# Fitting an antibody to a charged surface of janus-B

A protein surface that mixes lysines with acidic side chains poses a chemical problem. Its charges are comfortable in water, and a binder that covers them must repay the water it displaces. Here that surface belongs to sex-regulated protein janus-B (janB) of Drosophila pseudoobscura pseudoobscura, and the binder is an antibody Fv. All structures and binding outcomes below are computed, and none has been checked at the bench.

Target sequence: MKILNCFSLIGQCAKPILRTYTSPAADLLKLPRVDIKEGKLRYLLLSVYIHGETKHARTVVRGWNTDSHDDIYYKNVRAMEKLGLCTKCLGGGKMDNDESARKIKIHGSCKTFGAANHHKTKEILLSSSKYKNFNITVKK

Starting antibody: VH: EVQLVESGGGLVKPGGSLRLSCAASGFTFSDYAMSWVRQTPEKRLEWVATISSGGSYTYFPDSVQGRFTISRDNAKNSLYLQMNSLRAEDTAVYYCTRDEYGDYEGFDYWGQGTTVTVSS VL: DIVMTQTPLSLSVTPGQPASISCKSSQSLLDSDGNTYLNWYLQKPGQSPQLLIYEVSNRFSGVPDRFSGSGSGTDFTLKISRVEAEDVGVYYCMQGTHFPYTFGGGTKVEIK

Numbering runs sequentially along each chain. Each design is made from the best so far, the incumbent, and compared with it. The starting antibody has no reliable placement on janB.

## The loops of both chains

The first design pairs light-chain N35K with T97D, and predicted binding is unchanged. Adding a positive charge to CDR-L1 and a negative one to CDR-L3 leaves the placement uncertain, with no contacts to interpret.

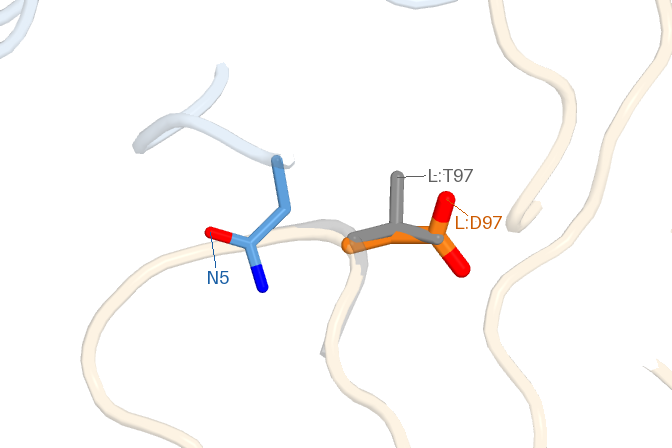
Light-chain T97D near target N5, with the old binder laid onto the new pose, the old side chain gray, the new one orange and the target blue. Throughout, dashed lines are the polar contacts of just the one model drawn; the discussion ignores those that don't recur across predictions.

Heavy-chain A33W with light-chain N35K is predicted to bind just as poorly as the start. The large indole in CDR-H1 finds no dependable partner.

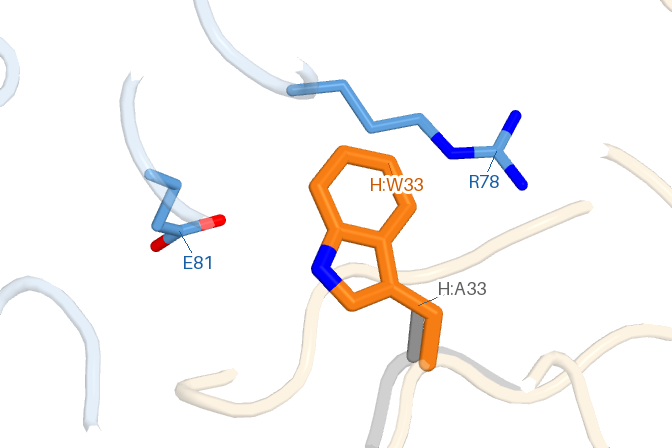
Heavy-chain A33W near target R78 and E81, overlaid on the new pose.

Combining heavy-chain S56V and Y101W with light-chain S32Q, D33H and G34E leaves predicted affinity where it was. Three loops change chemistry, yet the antibody still does not settle.

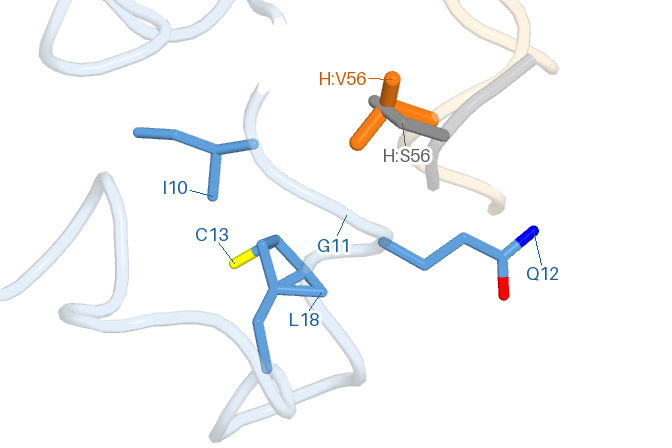
Heavy-chain S56V near target I10, Q12 and L18, overlaid on the new pose.

Light-chain N35K, H98Y and F99W make no difference to predicted binding. Larger rings in CDR-L3 offer more packing surface, but no clear binding mode emerges.

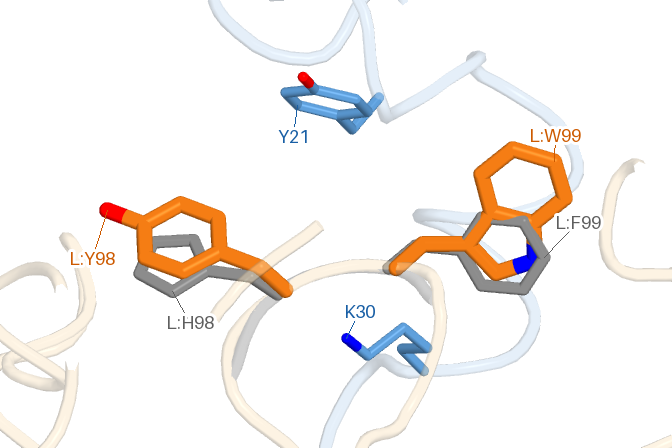
Light-chain H98Y and F99W near target Y21 and K30, overlaid on the new pose.

With heavy-chain A33Y and light-chain N35K, predicted binding is again unchanged. The placement stays unresolved, and the starting antibody remains the incumbent.

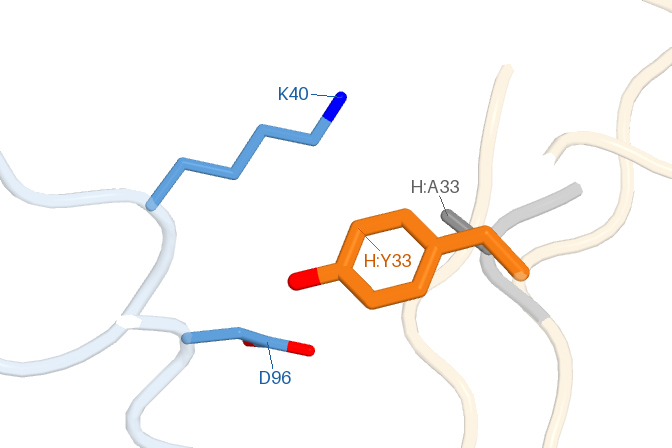
Heavy-chain A33Y near target K40 and D96.

Heavy-chain A33S, T50Y, S53Y and Y101W, together with light-chain N35K, improve predicted binding, and all are carried forward. Tyrosine and tryptophan can both pack and hydrogen-bond, which may suit a polar surface. The pose is still too uncertain for contacts to explain the gain.

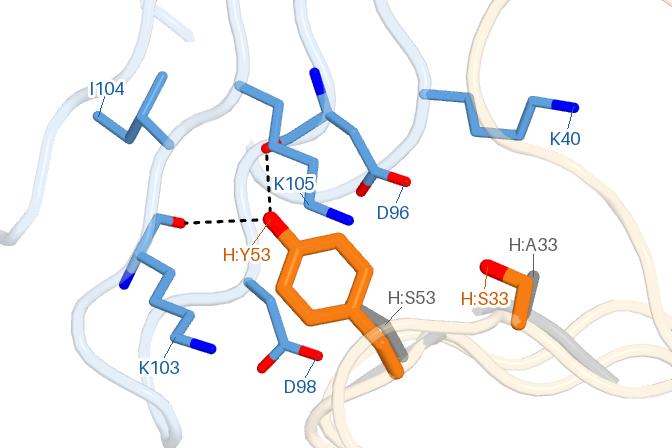
Heavy-chain S53Y and A33S near target K40, D96, D98, K103 and K105.

## The lysines of janB

The design with heavy-chain T97A, D99E and Y104W plus light-chain Y101W is predicted to bind far more tightly and becomes the incumbent. The antibody now has a well-defined pose. Heavy-chain E99 forms a salt bridge with target K40, which light-chain W101 grazes, while heavy-chain A97 and W104 make no lasting target contact. Glutamate's extra reach may help, but the replacements could also act by reshaping the loops, and none can be credited alone.

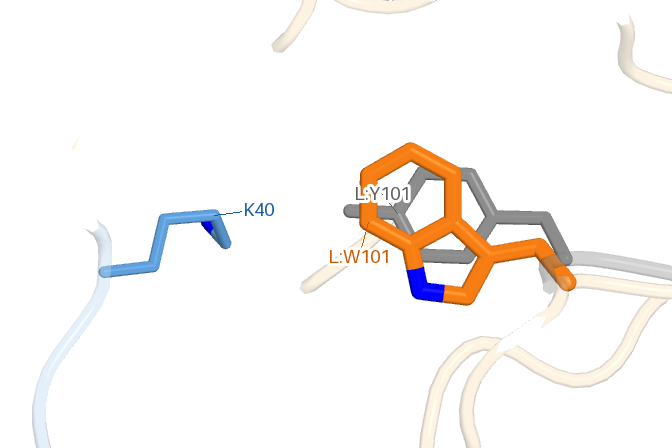
Light-chain Y101W beside target K40.

Heavy-chain D31E with light-chain D33Q sharply reduces predicted binding and is dropped. In the incumbent, heavy-chain D31 forms a salt bridge with target K103 and a backbone hydrogen bond to K105. Light-chain D33 packs against target K94, pairs with its charge and makes a backbone hydrogen bond to target S109. After the replacements, the pose becomes uncertain. Glutamine removes a charge and glutamate moves one outward, so either could upset a lysine pairing.

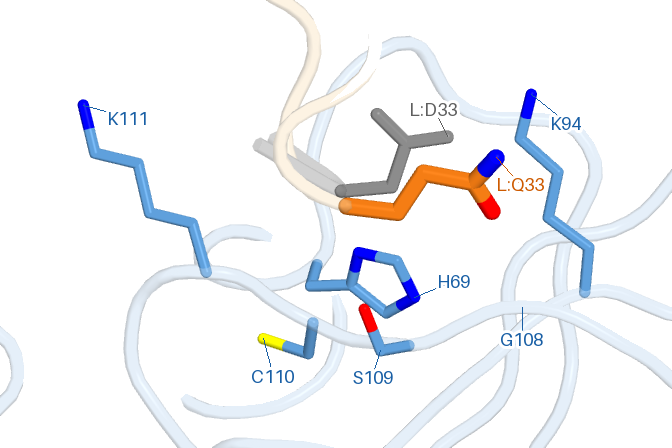
Light-chain D33Q among target H69, K94, S109 and K111.

Heavy-chain S33T is predicted to be harmful, so serine stays. Neither residue steadily touches janB, but nearby CDR-H2 rearranges its contacts with target D98 and S100, and heavy-chain E100 loses its salt bridge to target K139. The added methyl group may disturb the neighboring loops.

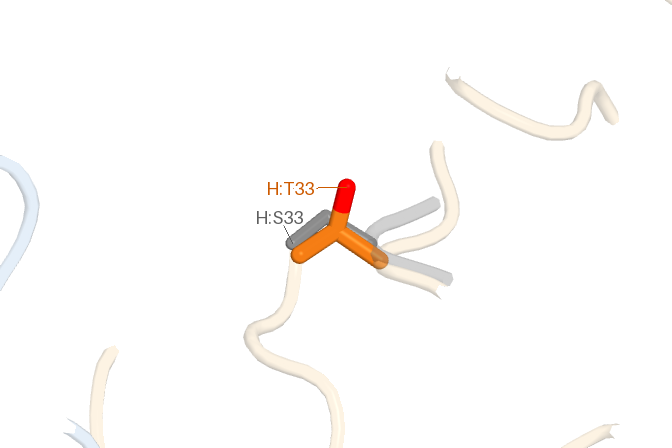
Heavy-chain S33T, with no target residue close enough to draw.

Predicted affinity increases with heavy-chain E99Y and G106A plus light-chain G96A, and this design takes over. Heavy-chain Y99 only brushes target K40, so the salt bridge from this position is dispensable in this combination. Neither alanine engages janB, though both may stiffen their loops.

Elsewhere, heavy-chain Y53 gains packing against target A101, heavy-chain Y57 a hydrogen bond to target D96, and heavy-chain W101 packing against target K94. These gains may outweigh the hydrogen bonds lost by heavy-chain S56 and G102.

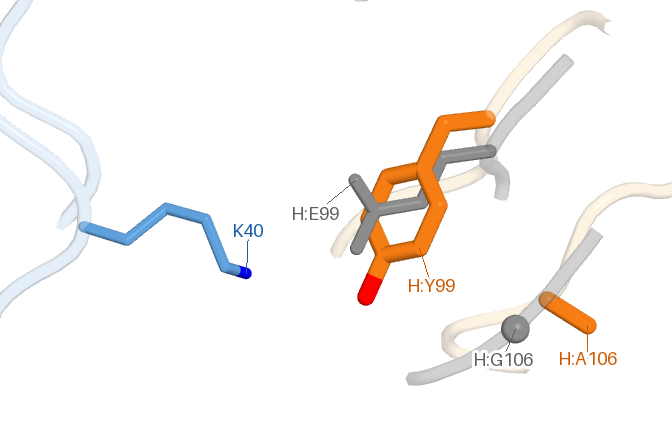
Heavy-chain E99Y and G106A near target K40.

Heavy-chain Y59E with light-chain G34E is predicted to bind far worse, and the incumbent stands. Heavy-chain Y59 had packed against target K40 and hydrogen-bonded to its backbone, while light-chain G34 lay at the edge of target K111. Now no reliable pose remains. Losing the ring or the flexible glycine could be responsible; either way, putting acids near lysines does not guarantee a gain.

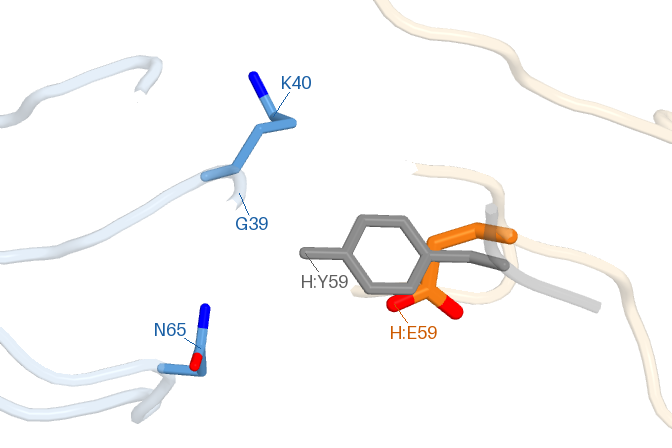
Heavy-chain Y59E near target G39, K40 and N65.

Light-chain F99W and W101Y slightly decrease predicted affinity and are not kept. On the light chain, position 99 still packs against target K40 and position 101 still skims it. Heavy-chain Y59, however, loses its packing on that lysine, suggesting that the resized rings fit less well around it.

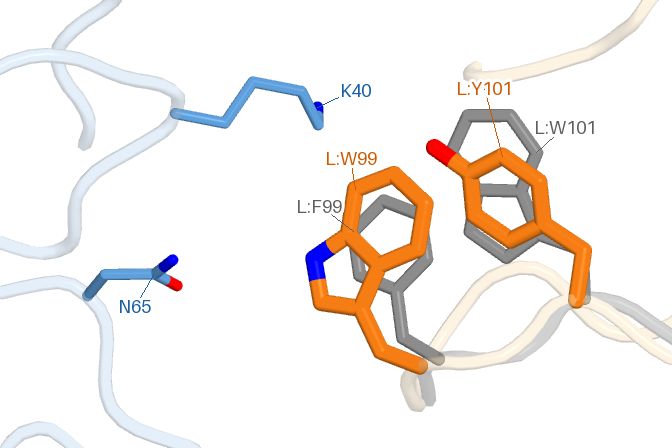
Light-chain F99W and W101Y near target K40 and N65.

## Behind and beside the contact surface

With heavy-chain S35N and W104L plus light-chain A96G, predicted binding is about the same, so the incumbent stays. None of these positions holds a target contact before or after. CDR-H2 gains hydrogen bonds to target D98, E99 and S100, while heavy-chain D31 lets go of target K103 and K105, and heavy-chain Y53 loses its bond to the target D96 backbone. The shifts appear to cancel.

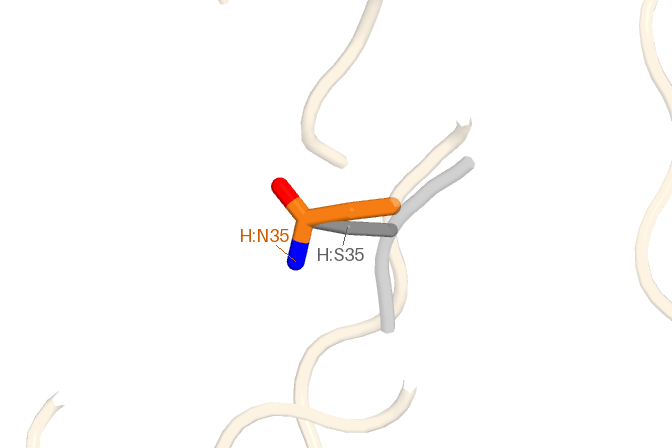
Heavy-chain S35N, with no target residue in drawing range.

Light-chain Y37T and F99Q are predicted to be very harmful and are discarded. Light-chain Y37 had lightly touched target K94, and light-chain F99 had rested against target K40. With smaller polar residues in their place, the pose is no longer dependable. A lysine has a long hydrocarbon stem beneath its charge, and losing aromatic cover for one or both stems may explain the result.

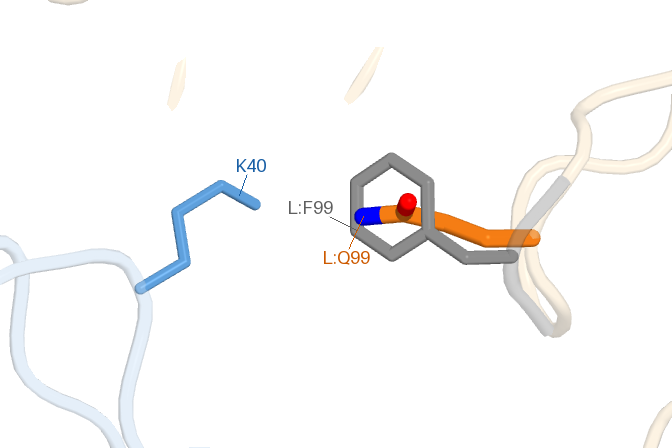
Light-chain F99Q beside target K40.

Heavy-chain W104L with light-chain A96G is predicted to bind slightly better and becomes the incumbent. Both positions remain without steady target contacts, but heavy-chain S56 regains a backbone hydrogen bond to target D98, so the effect is probably indirect. The same pair gave no gain alongside heavy-chain S35N, which suggests a small cost for that asparagine.

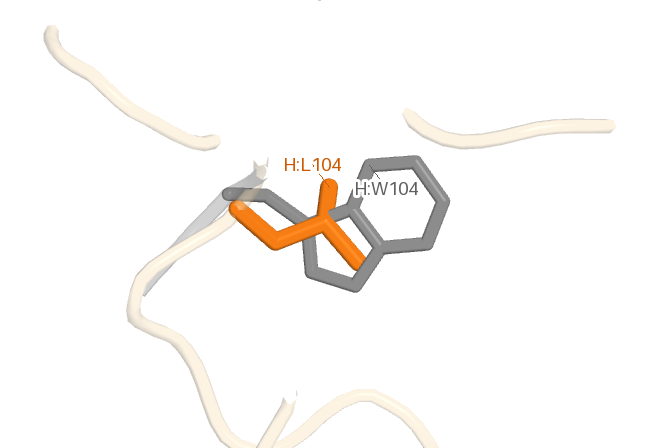
Heavy-chain W104L, with no target residue near enough to show.

## The light-chain edge near target K111 and R42

Light-chain L30W is predicted to be harmless but brings no clear gain, so leucine stays. Tryptophan turns a glancing touch on target K111 into packing. Heavy-chain S52 also gains packing on target D98, and heavy-chain G102 a backbone hydrogen bond to target H107. The contacts do not explain why these additions bring no benefit.

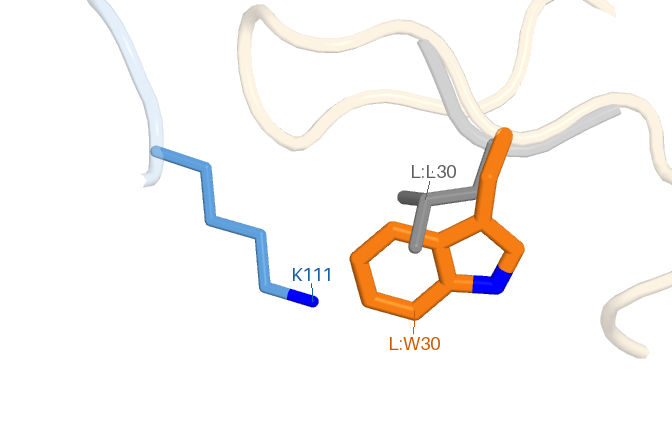
Light-chain L30W beside target K111.

Light-chain K35R, G96S and T97E improve predicted binding and are carried forward. Where threonine only grazed target R42, light-chain E97 forms a salt bridge. Light-chain R35 remains at the fringe of target H107, and light-chain S96, like the glycine, has no steady target contact.

Light-chain Y37 gains a hydrogen bond to target K94, while light-chain S32 loses one to target R42 and heavy-chain Y59 loses its hold on target K40. The new charge pair is a plausible source of the gain, although no design isolates it.

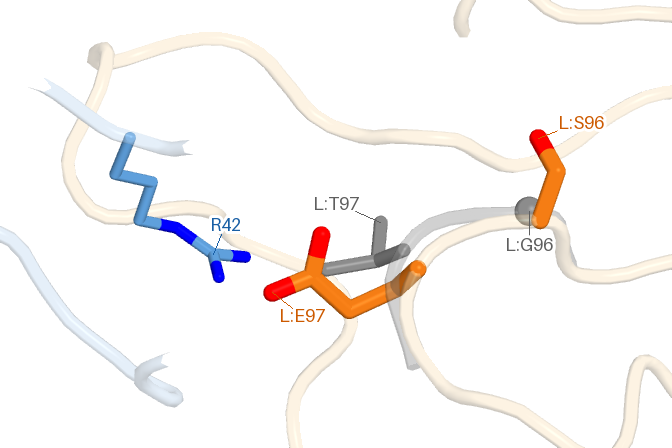
Light-chain T97E and G96S near target R42.

## The whole interface

That design is the best overall, with a confidently modeled interface and far better predicted binding than the start. It carries heavy-chain A33S, T50Y, S53Y, T97A, D99Y, Y101W, Y104L and G106A, and light-chain N35R, G96S, T97E and Y101W.

Final antibody: VH: EVQLVESGGGLVKPGGSLRLSCAASGFTFSDYSMSWVRQTPEKRLEWVAYISYGGSYTYFPDSVQGRFTISRDNAKNSLYLQMNSLRAEDTAVYYCARYEWGDLEAFDYWGQGTTVTVSS VL: DIVMTQTPLSLSVTPGQPASISCKSSQSLLDSDGRTYLNWYLQKPGQSPQLLIYEVSNRFSGVPDRFSGSGSGTDFTLKISRVEAEDVGVYYCMQSEHFPWTFGGGTKVEIK

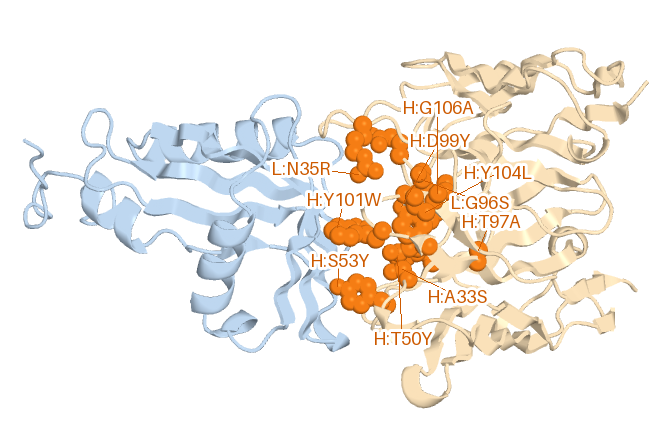
The final complex, with janB pale blue, the antibody pale orange and side chains that differ from the start as orange spheres.

The predictions favor aromatic side chains against janB's lysines. Heavy-chain W101 lies across target K94 to D96, K105 to H107 and K139. Heavy-chain Y53 packs against target D96, D98, K103 and K105, while heavy-chain Y50 and light-chain F99 cover target K40.

They also favor well-placed acids: heavy-chain D31, E100 and E105 for target K103, K139 and K40 respectively, and light-chain D31, D33 and E97 around target R42 and K94. Small residues add hydrogen bonds, from heavy-chain S52, G54, G55 and S56 to target D98, and from light-chain S32 to target H69.

The predictions disfavor threonine in place of serine at heavy-chain 33. The largest predicted losses come from paired replacements whose members are not separated: altering the aspartates at heavy-chain 31 and light-chain 33, putting glutamates at heavy-chain 59 and light-chain 34, and removing the rings at light-chain 37 and 99. The favored binder covers the lysine stems with rings and meets the charged tips with acids.